The starting design is a 77-residue helical minibinder that lays three of its helices against a DUF4031 domain-containing protein. All structures and binding effects here are computer predictions, not measurements.

Target: MTVYIDPPNWPGHGRMWSHLVSDVSYDELHAFAEESGVPRRAFERDHYDIPSHRYADLVAAGAVEVGSREVVRLLHAAGLRRRKGGGRGQGQEAASSSSSPRRL

Starting binder: SAREAREDRQMRMLYRMIARAADGGPKAIRRLRKQFRALKSMASPEFAWILDDYFDDFLRRYARRFDPGYWRNYANQ

Predicted starting complex, target first:
Amino acid sequence: MTVYIDPPNWPGHGRMWSHLVSDVSYDELHAFAEESGVPRRAFERDHYDIPSHRYADLVAAGAVEVGSREVVRLLHAAGLRRRKGGGRGQGQEAASSSSSPRRL
Amino acid sequence: SAREAREDRQMRMLYRMIARAADGGPKAIRRLRKQFRALKSMASPEFAWILDDYFDDFLRRYARRFDPGYWRNYANQ
Repeated sequence: MTVYIDPPNWPGHGRMWSHLVSDVSYDELHAFAEESGVPRRAFERDHYDIPSHRYADLVAAGAVEVGSREVVRLLHAAGLRRRKGGGRGQGQEAASSSSSPRRL
Repeated sequence: SAREAREDRQMRMLYRMIARAADGGPKAIRRLRKQFRALKSMASPEFAWILDDYFDDFLRRYARRFDPGYWRNYANQ
């Protein structure tokens, strides 16, 4: 049950950003984000976008620091992100497969 | 390792290219795509797919730029 964060090297909207991901489930990621004060609307597809001024807070809250290459690898290995090129409306919901946060 | 150092440099190049284009319009994105293709052509196949995935992540975020209240409020917190 671990969430991961890459360094805030991703530029956009006048600042730098990190990605916060889980290698287990979206539910685990959402729970960690809620506990850490990261709003749900920062969630996109399979990760949260984290502004650089929150990076240290999330590491202190238990997010494991990894490189950006590892974030990509973690998401694909966990089945939480699929490669583009074959798909289309893949979002969690559209597929509603086992990895859907629910199990429901 | 020498491979990891090379990949780190290529990631930094990507970050800089994106920074120049992040607040631009369609013309800036067209230039960025050309620059990205050149960067990717210099990467090993094993690393090129990671560059592709990360660049796609930027393009998805760029497409969401029409929600300025989201970015302004969140980024300022």

Binder helix 1 presents Glu7 and Asp8 to target Arg69. Helix 3 covers target Val72 and Trp10, then reaches target Glu44 and Asp49 with two arginines. Helix 4 settles aromatic side chains around target Trp17 and Ala42. Each step is compared with the parent, meaning the best design so far.

The first step, R60Y, ranks below the parent for predicted binding. Binder Arg60, on helix 3, forms a salt bridge with target Glu44, despite the target's positive Arg45 and Lys84 nearby. Tyrosine gives up that charge pairing, a plausible cost, though the variant cannot be placed reliably on the target.

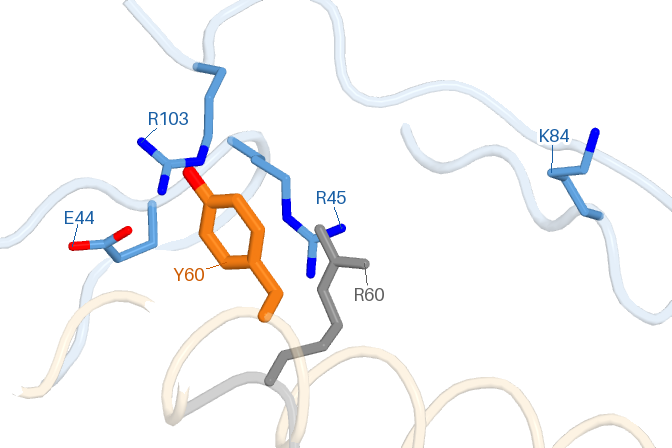
R60Y beside target Glu44, Arg45 and Lys84, with the old side chain gray, the new one orange and target residues blue. Here and below, any dashes link polar atoms that lie close in one sampled model; the description keeps to bonds found in a majority of the models.

The E7I variant is predicted to be a far weaker binder than the parent. Binder Glu7 lies against target Arg69 and pairs with its charge. Isoleucine cannot make that salt bridge, which may explain the drop, but its binding arrangement is uncertain.

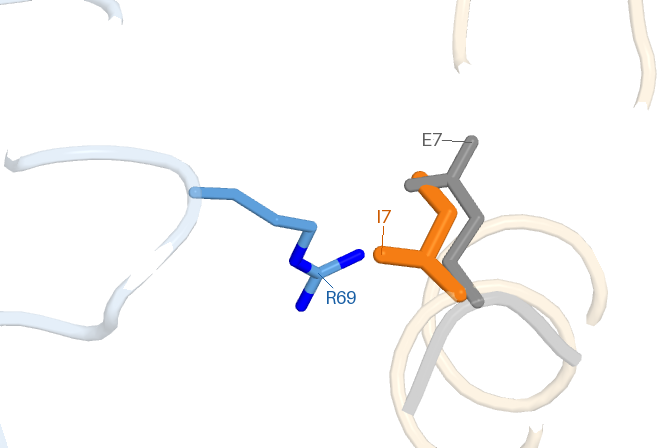
E7I near target Arg69, with the variant laid onto the parent's pose.

Computed affinity following F47M turns out much higher. Both side chains rest against target Arg69 from helix 3, but flexible methionine may let the helices settle differently. Binder Met11 and Leu14 now reach target Trp10 as binder Phe58 and Arg61 leave it, and binder Glu46 gains a salt bridge to target Arg73. This variant becomes the parent.

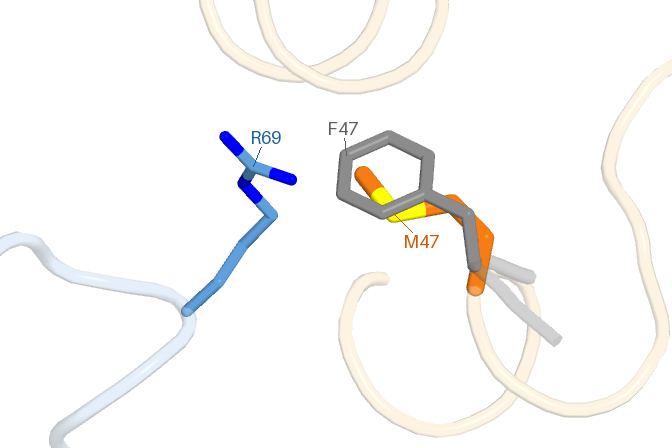
F47M beside target Arg69.

With I18A, the binder is expected to hold the target more loosely. Binder Ile18, on helix 1, spans target Trp10 and Pro11, whereas alanine reaches only the proline. The lost hydrophobic cover seems to outweigh a new salt bridge between binder Asp67 and target Arg41.

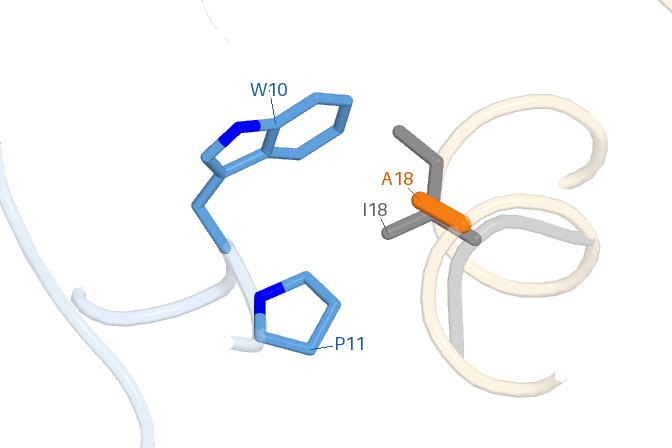
I18A beside target Trp10 and Pro11.

Introducing E46Y sharply decreases predicted affinity. Binder Glu46, on helix 3, pairs with target Arg73, which the neutral tyrosine only grazes. A large ring appears to be a poor replacement for negative charge here.

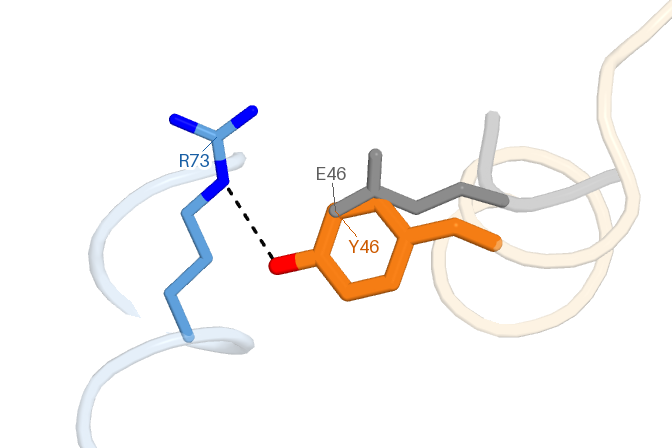
E46Y beside target Arg73.

Benchmarked against the parent, Y54Q ranks about equally for predicted binding. Binder Tyr54 touches target Trp10, His19, Ser68 and Val72, and hydrogen bonds to that serine's backbone. Glutamine keeps only the tryptophan and valine contacts, suggesting that the rest add little on balance. The parent keeps its tyrosine.

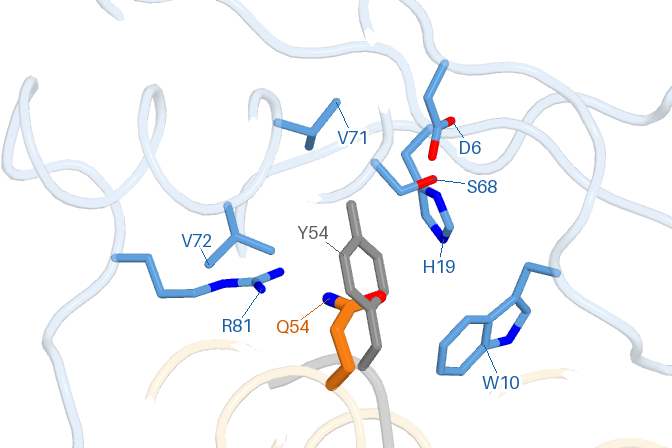
Y54Q among target Trp10, His19, Ser68 and Val72.

The E4D variant is much like the parent in modelled binding. At binder position 4 on helix 1, either acid merely brushes target Arg69, so shortening the side chain probably has little to disturb. The substitution is not kept.

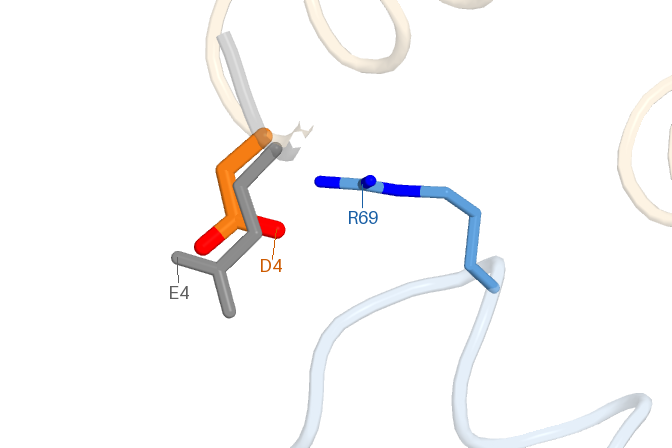
E4D near target Arg69.

Predicted affinity following R60K comes out lower. Lysine preserves the positive charge but loses the salt bridge to target Glu44, while staying near the like-charged target Arg45. Together with R60Y, this suggests that the position needs arginine's reach and broad, hydrogen-bonding tip.

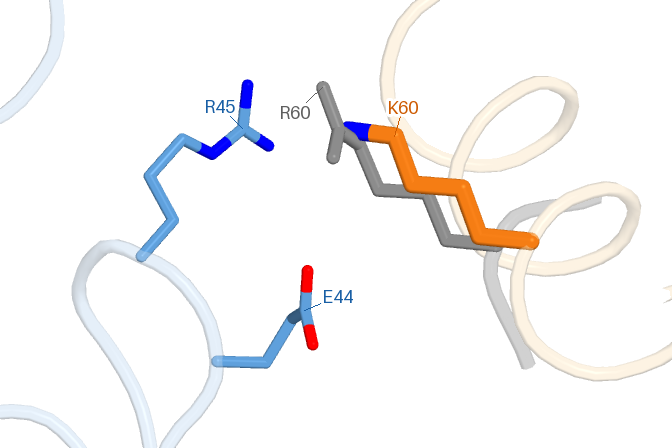
R60K beside target Glu44 and Arg45.

Once R64Y is made, the binder is predicted to bind far more loosely. Binder Arg64, in the loop after helix 3, bridges to both Glu44 and Asp49 of the target. Tyrosine hardly reaches the glutamate and pairs with neither. Binder Glu7 also loses a salt bridge to target Arg73, which may add to the cost.

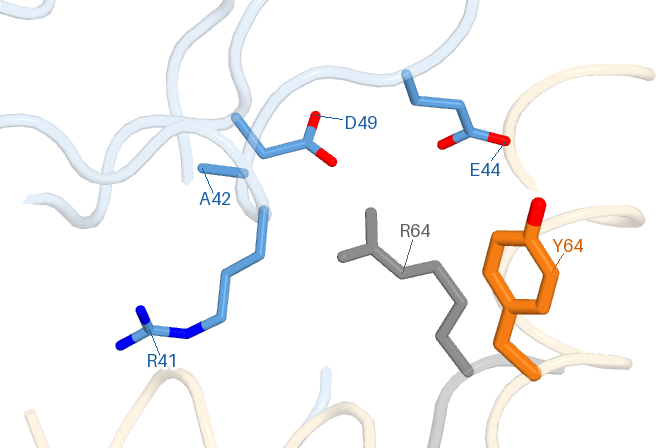
R64Y near target Arg41, Ala42, Glu44 and Asp49.

Introducing E7R greatly reduces computed affinity. In the current parent, binder Glu7 pairs with both target Arg69 and Arg73. Reversing its charge would likely turn attraction into repulsion, although no dependable bound structure emerges to confirm this.

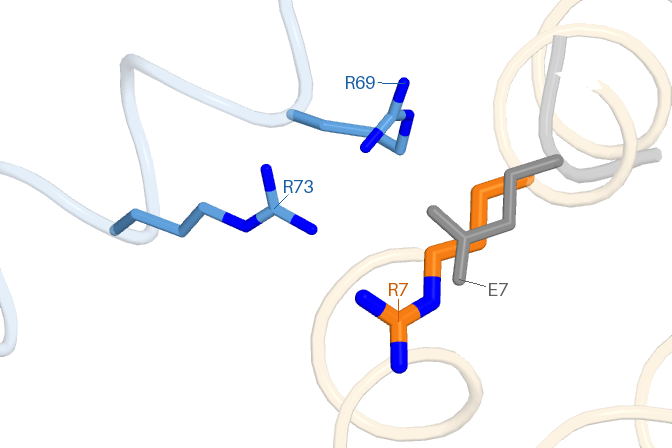
E7R near target Arg69 and Arg73.

Set against the parent, D53V ranks higher for predicted binding. Binder Asp53, on helix 3, touches target Val72 and forms a salt bridge with target Arg81. Valine nestles against both, and binder Trp71 gains a hydrogen bond to target His13. Nonpolar packing may be worth more than the charge pair here, since tucking an acid beside a hydrophobic residue strips away its water. D53V joins F47M in the parent.

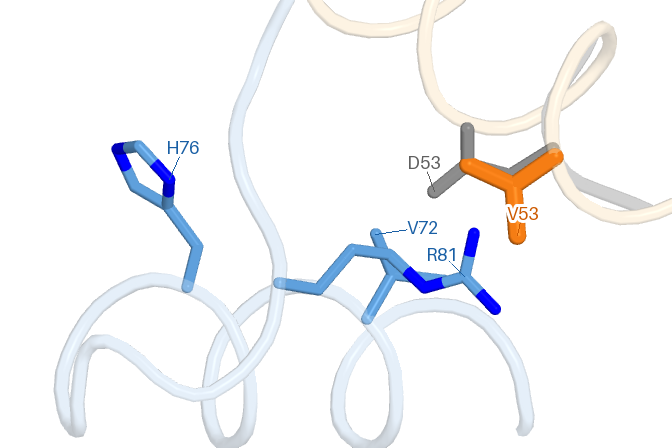
D53V among target Val72, His76 and Arg81.

The V53Q variant is modelled as a weaker binder than this new parent. Glutamine retains both of valine's contacts and adds a hydrogen bond to target Arg81, but binder Asp57 loses its hold on target His19. That loss, or the return of a polar group beside target Val72, could outweigh the extra bond.

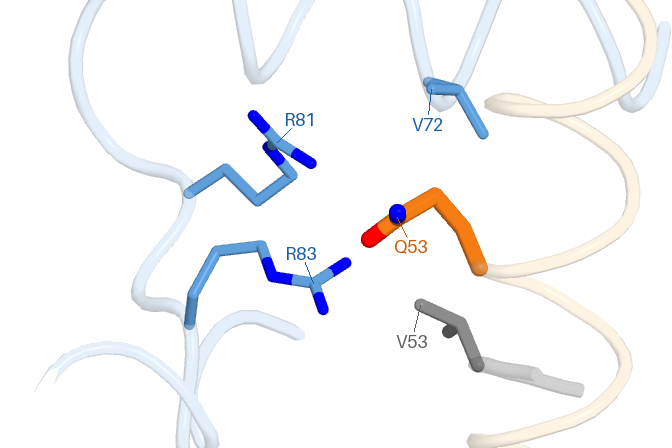
V53Q among target Val72, Arg81 and Arg83.

Expected affinity following W49E is essentially unchanged. Binder Trp49, on helix 3, lies across target Val72, His76 and Arg83, while glutamate instead makes a salt bridge to that arginine. The two kinds of interaction seem to trade about evenly, and tryptophan stays.

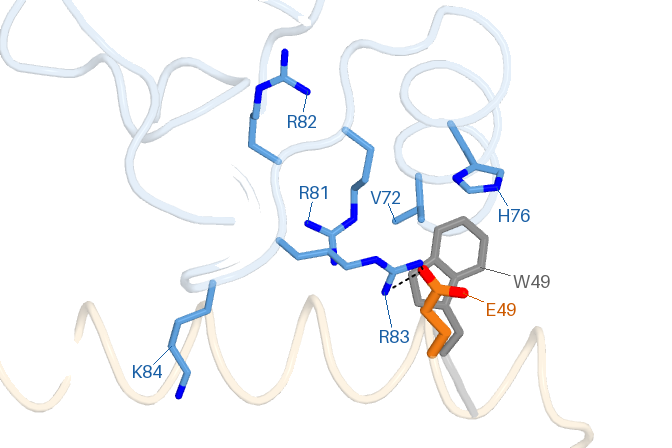
W49E near target Val72, His76 and Arg83.

With Y62H, the binder is predicted to grip the target more tightly. Binder Tyr62, late in helix 3, has no consistent target contact, and histidine only skims target His13, so direct contacts do not explain the gain. The effect may come through the neighbouring loop: binder Arg64 gains hydrogen bonds to target His13 and Arg41, and binder Asp67 pairs with the latter. Y62H is carried forward.

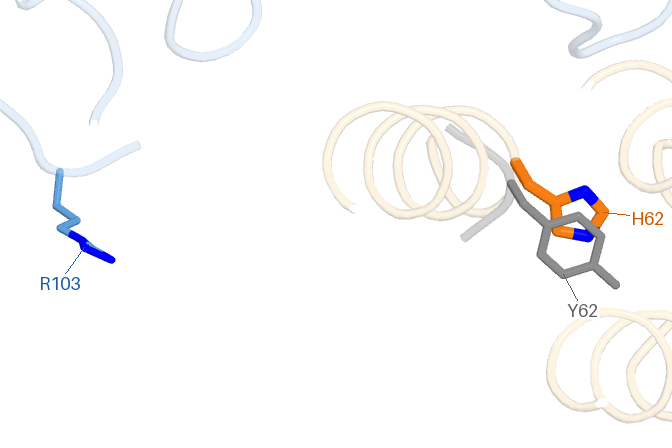
Y62H shown with target Arg103.

Introducing V53T lowers predicted affinity. Threonine has nearly valine's shape and still touches target Val72 and Arg81, but swaps a methyl group for a hydroxyl. Contacts shift elsewhere too, yet with aspartate, glutamine and threonine all trailing valine, a nonpolar preference is the simplest reading.

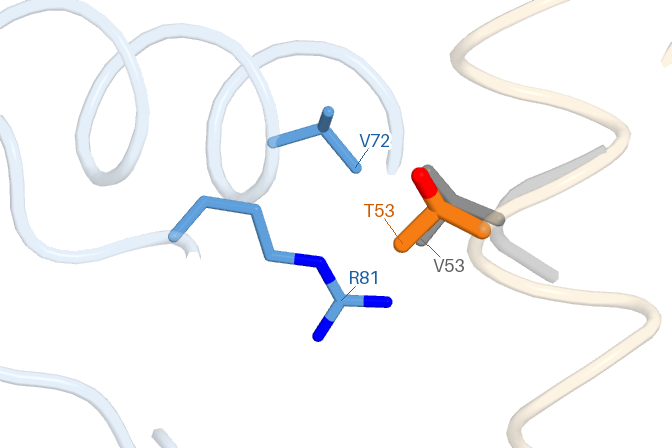
V53T beside target Val72 and Arg81.

Compared with the parent, L14V ranks lower for computed binding. Both side chains touch target Trp10 from helix 1, but in the variant, binder Tyr54 and Asp57 lose contact with target His19. Valine is shorter and less comfortable in a helix than leucine, so it may alter how the binder sits.

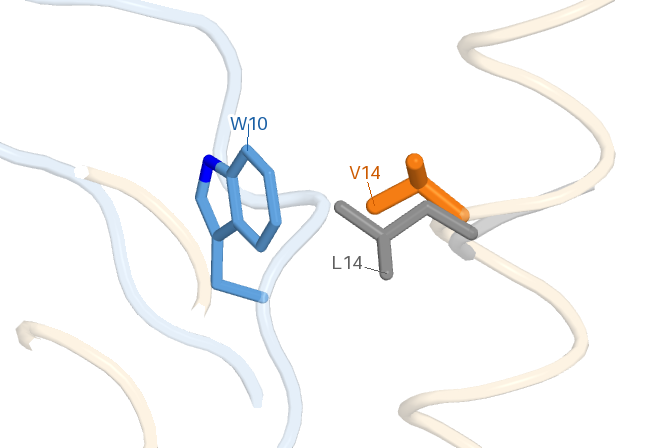
L14V beside target Trp10.

The best design overall is F47M+D53V+Y62H, which ranks far above the start for predicted binding and has a confidently modelled interface.

Its sequence: SAREAREDRQMRMLYRMIARAADGGPKAIRRLRKQFRALKSMASPEMAWILDVYFDDFLRRHARRFDPGYWRNYANQ

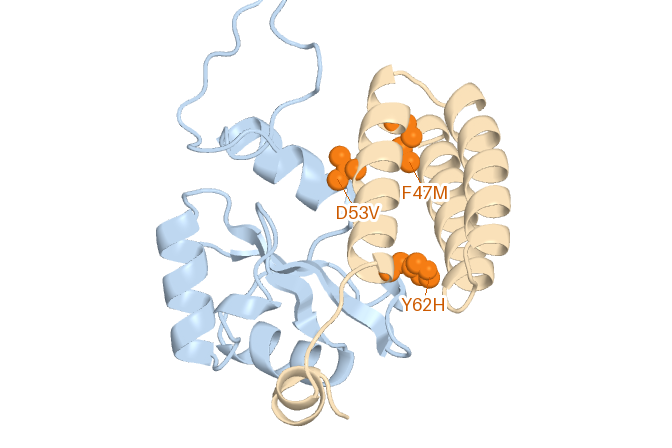
The whole final complex, with the target pale blue, the binder pale orange and side chains that differ from the start as orange spheres.

Against this target, the predictions favor matching two oppositely charged patches. Binder glutamates at 7 and 46 serve the target's Arg69 and Arg73 patch, while binder arginines at 60 and 64 serve its Glu44 and Asp49 patch. They also favor well-fitted hydrophobic side chains: binder Leu14 and Ile18 on target Trp10, binder Met47 on target Arg69, and binder Val53 against target Val72 and Arg81. Histidine is preferred to tyrosine at binder position 62, perhaps indirectly, while positions 4, 49 and 54 tolerate the alternatives tried.

The binder changes to avoid, by these predictions, are removing or reversing the key charges, using lysine for Arg60, shortening the side chains at 14 and 18, and putting a polar residue at 53.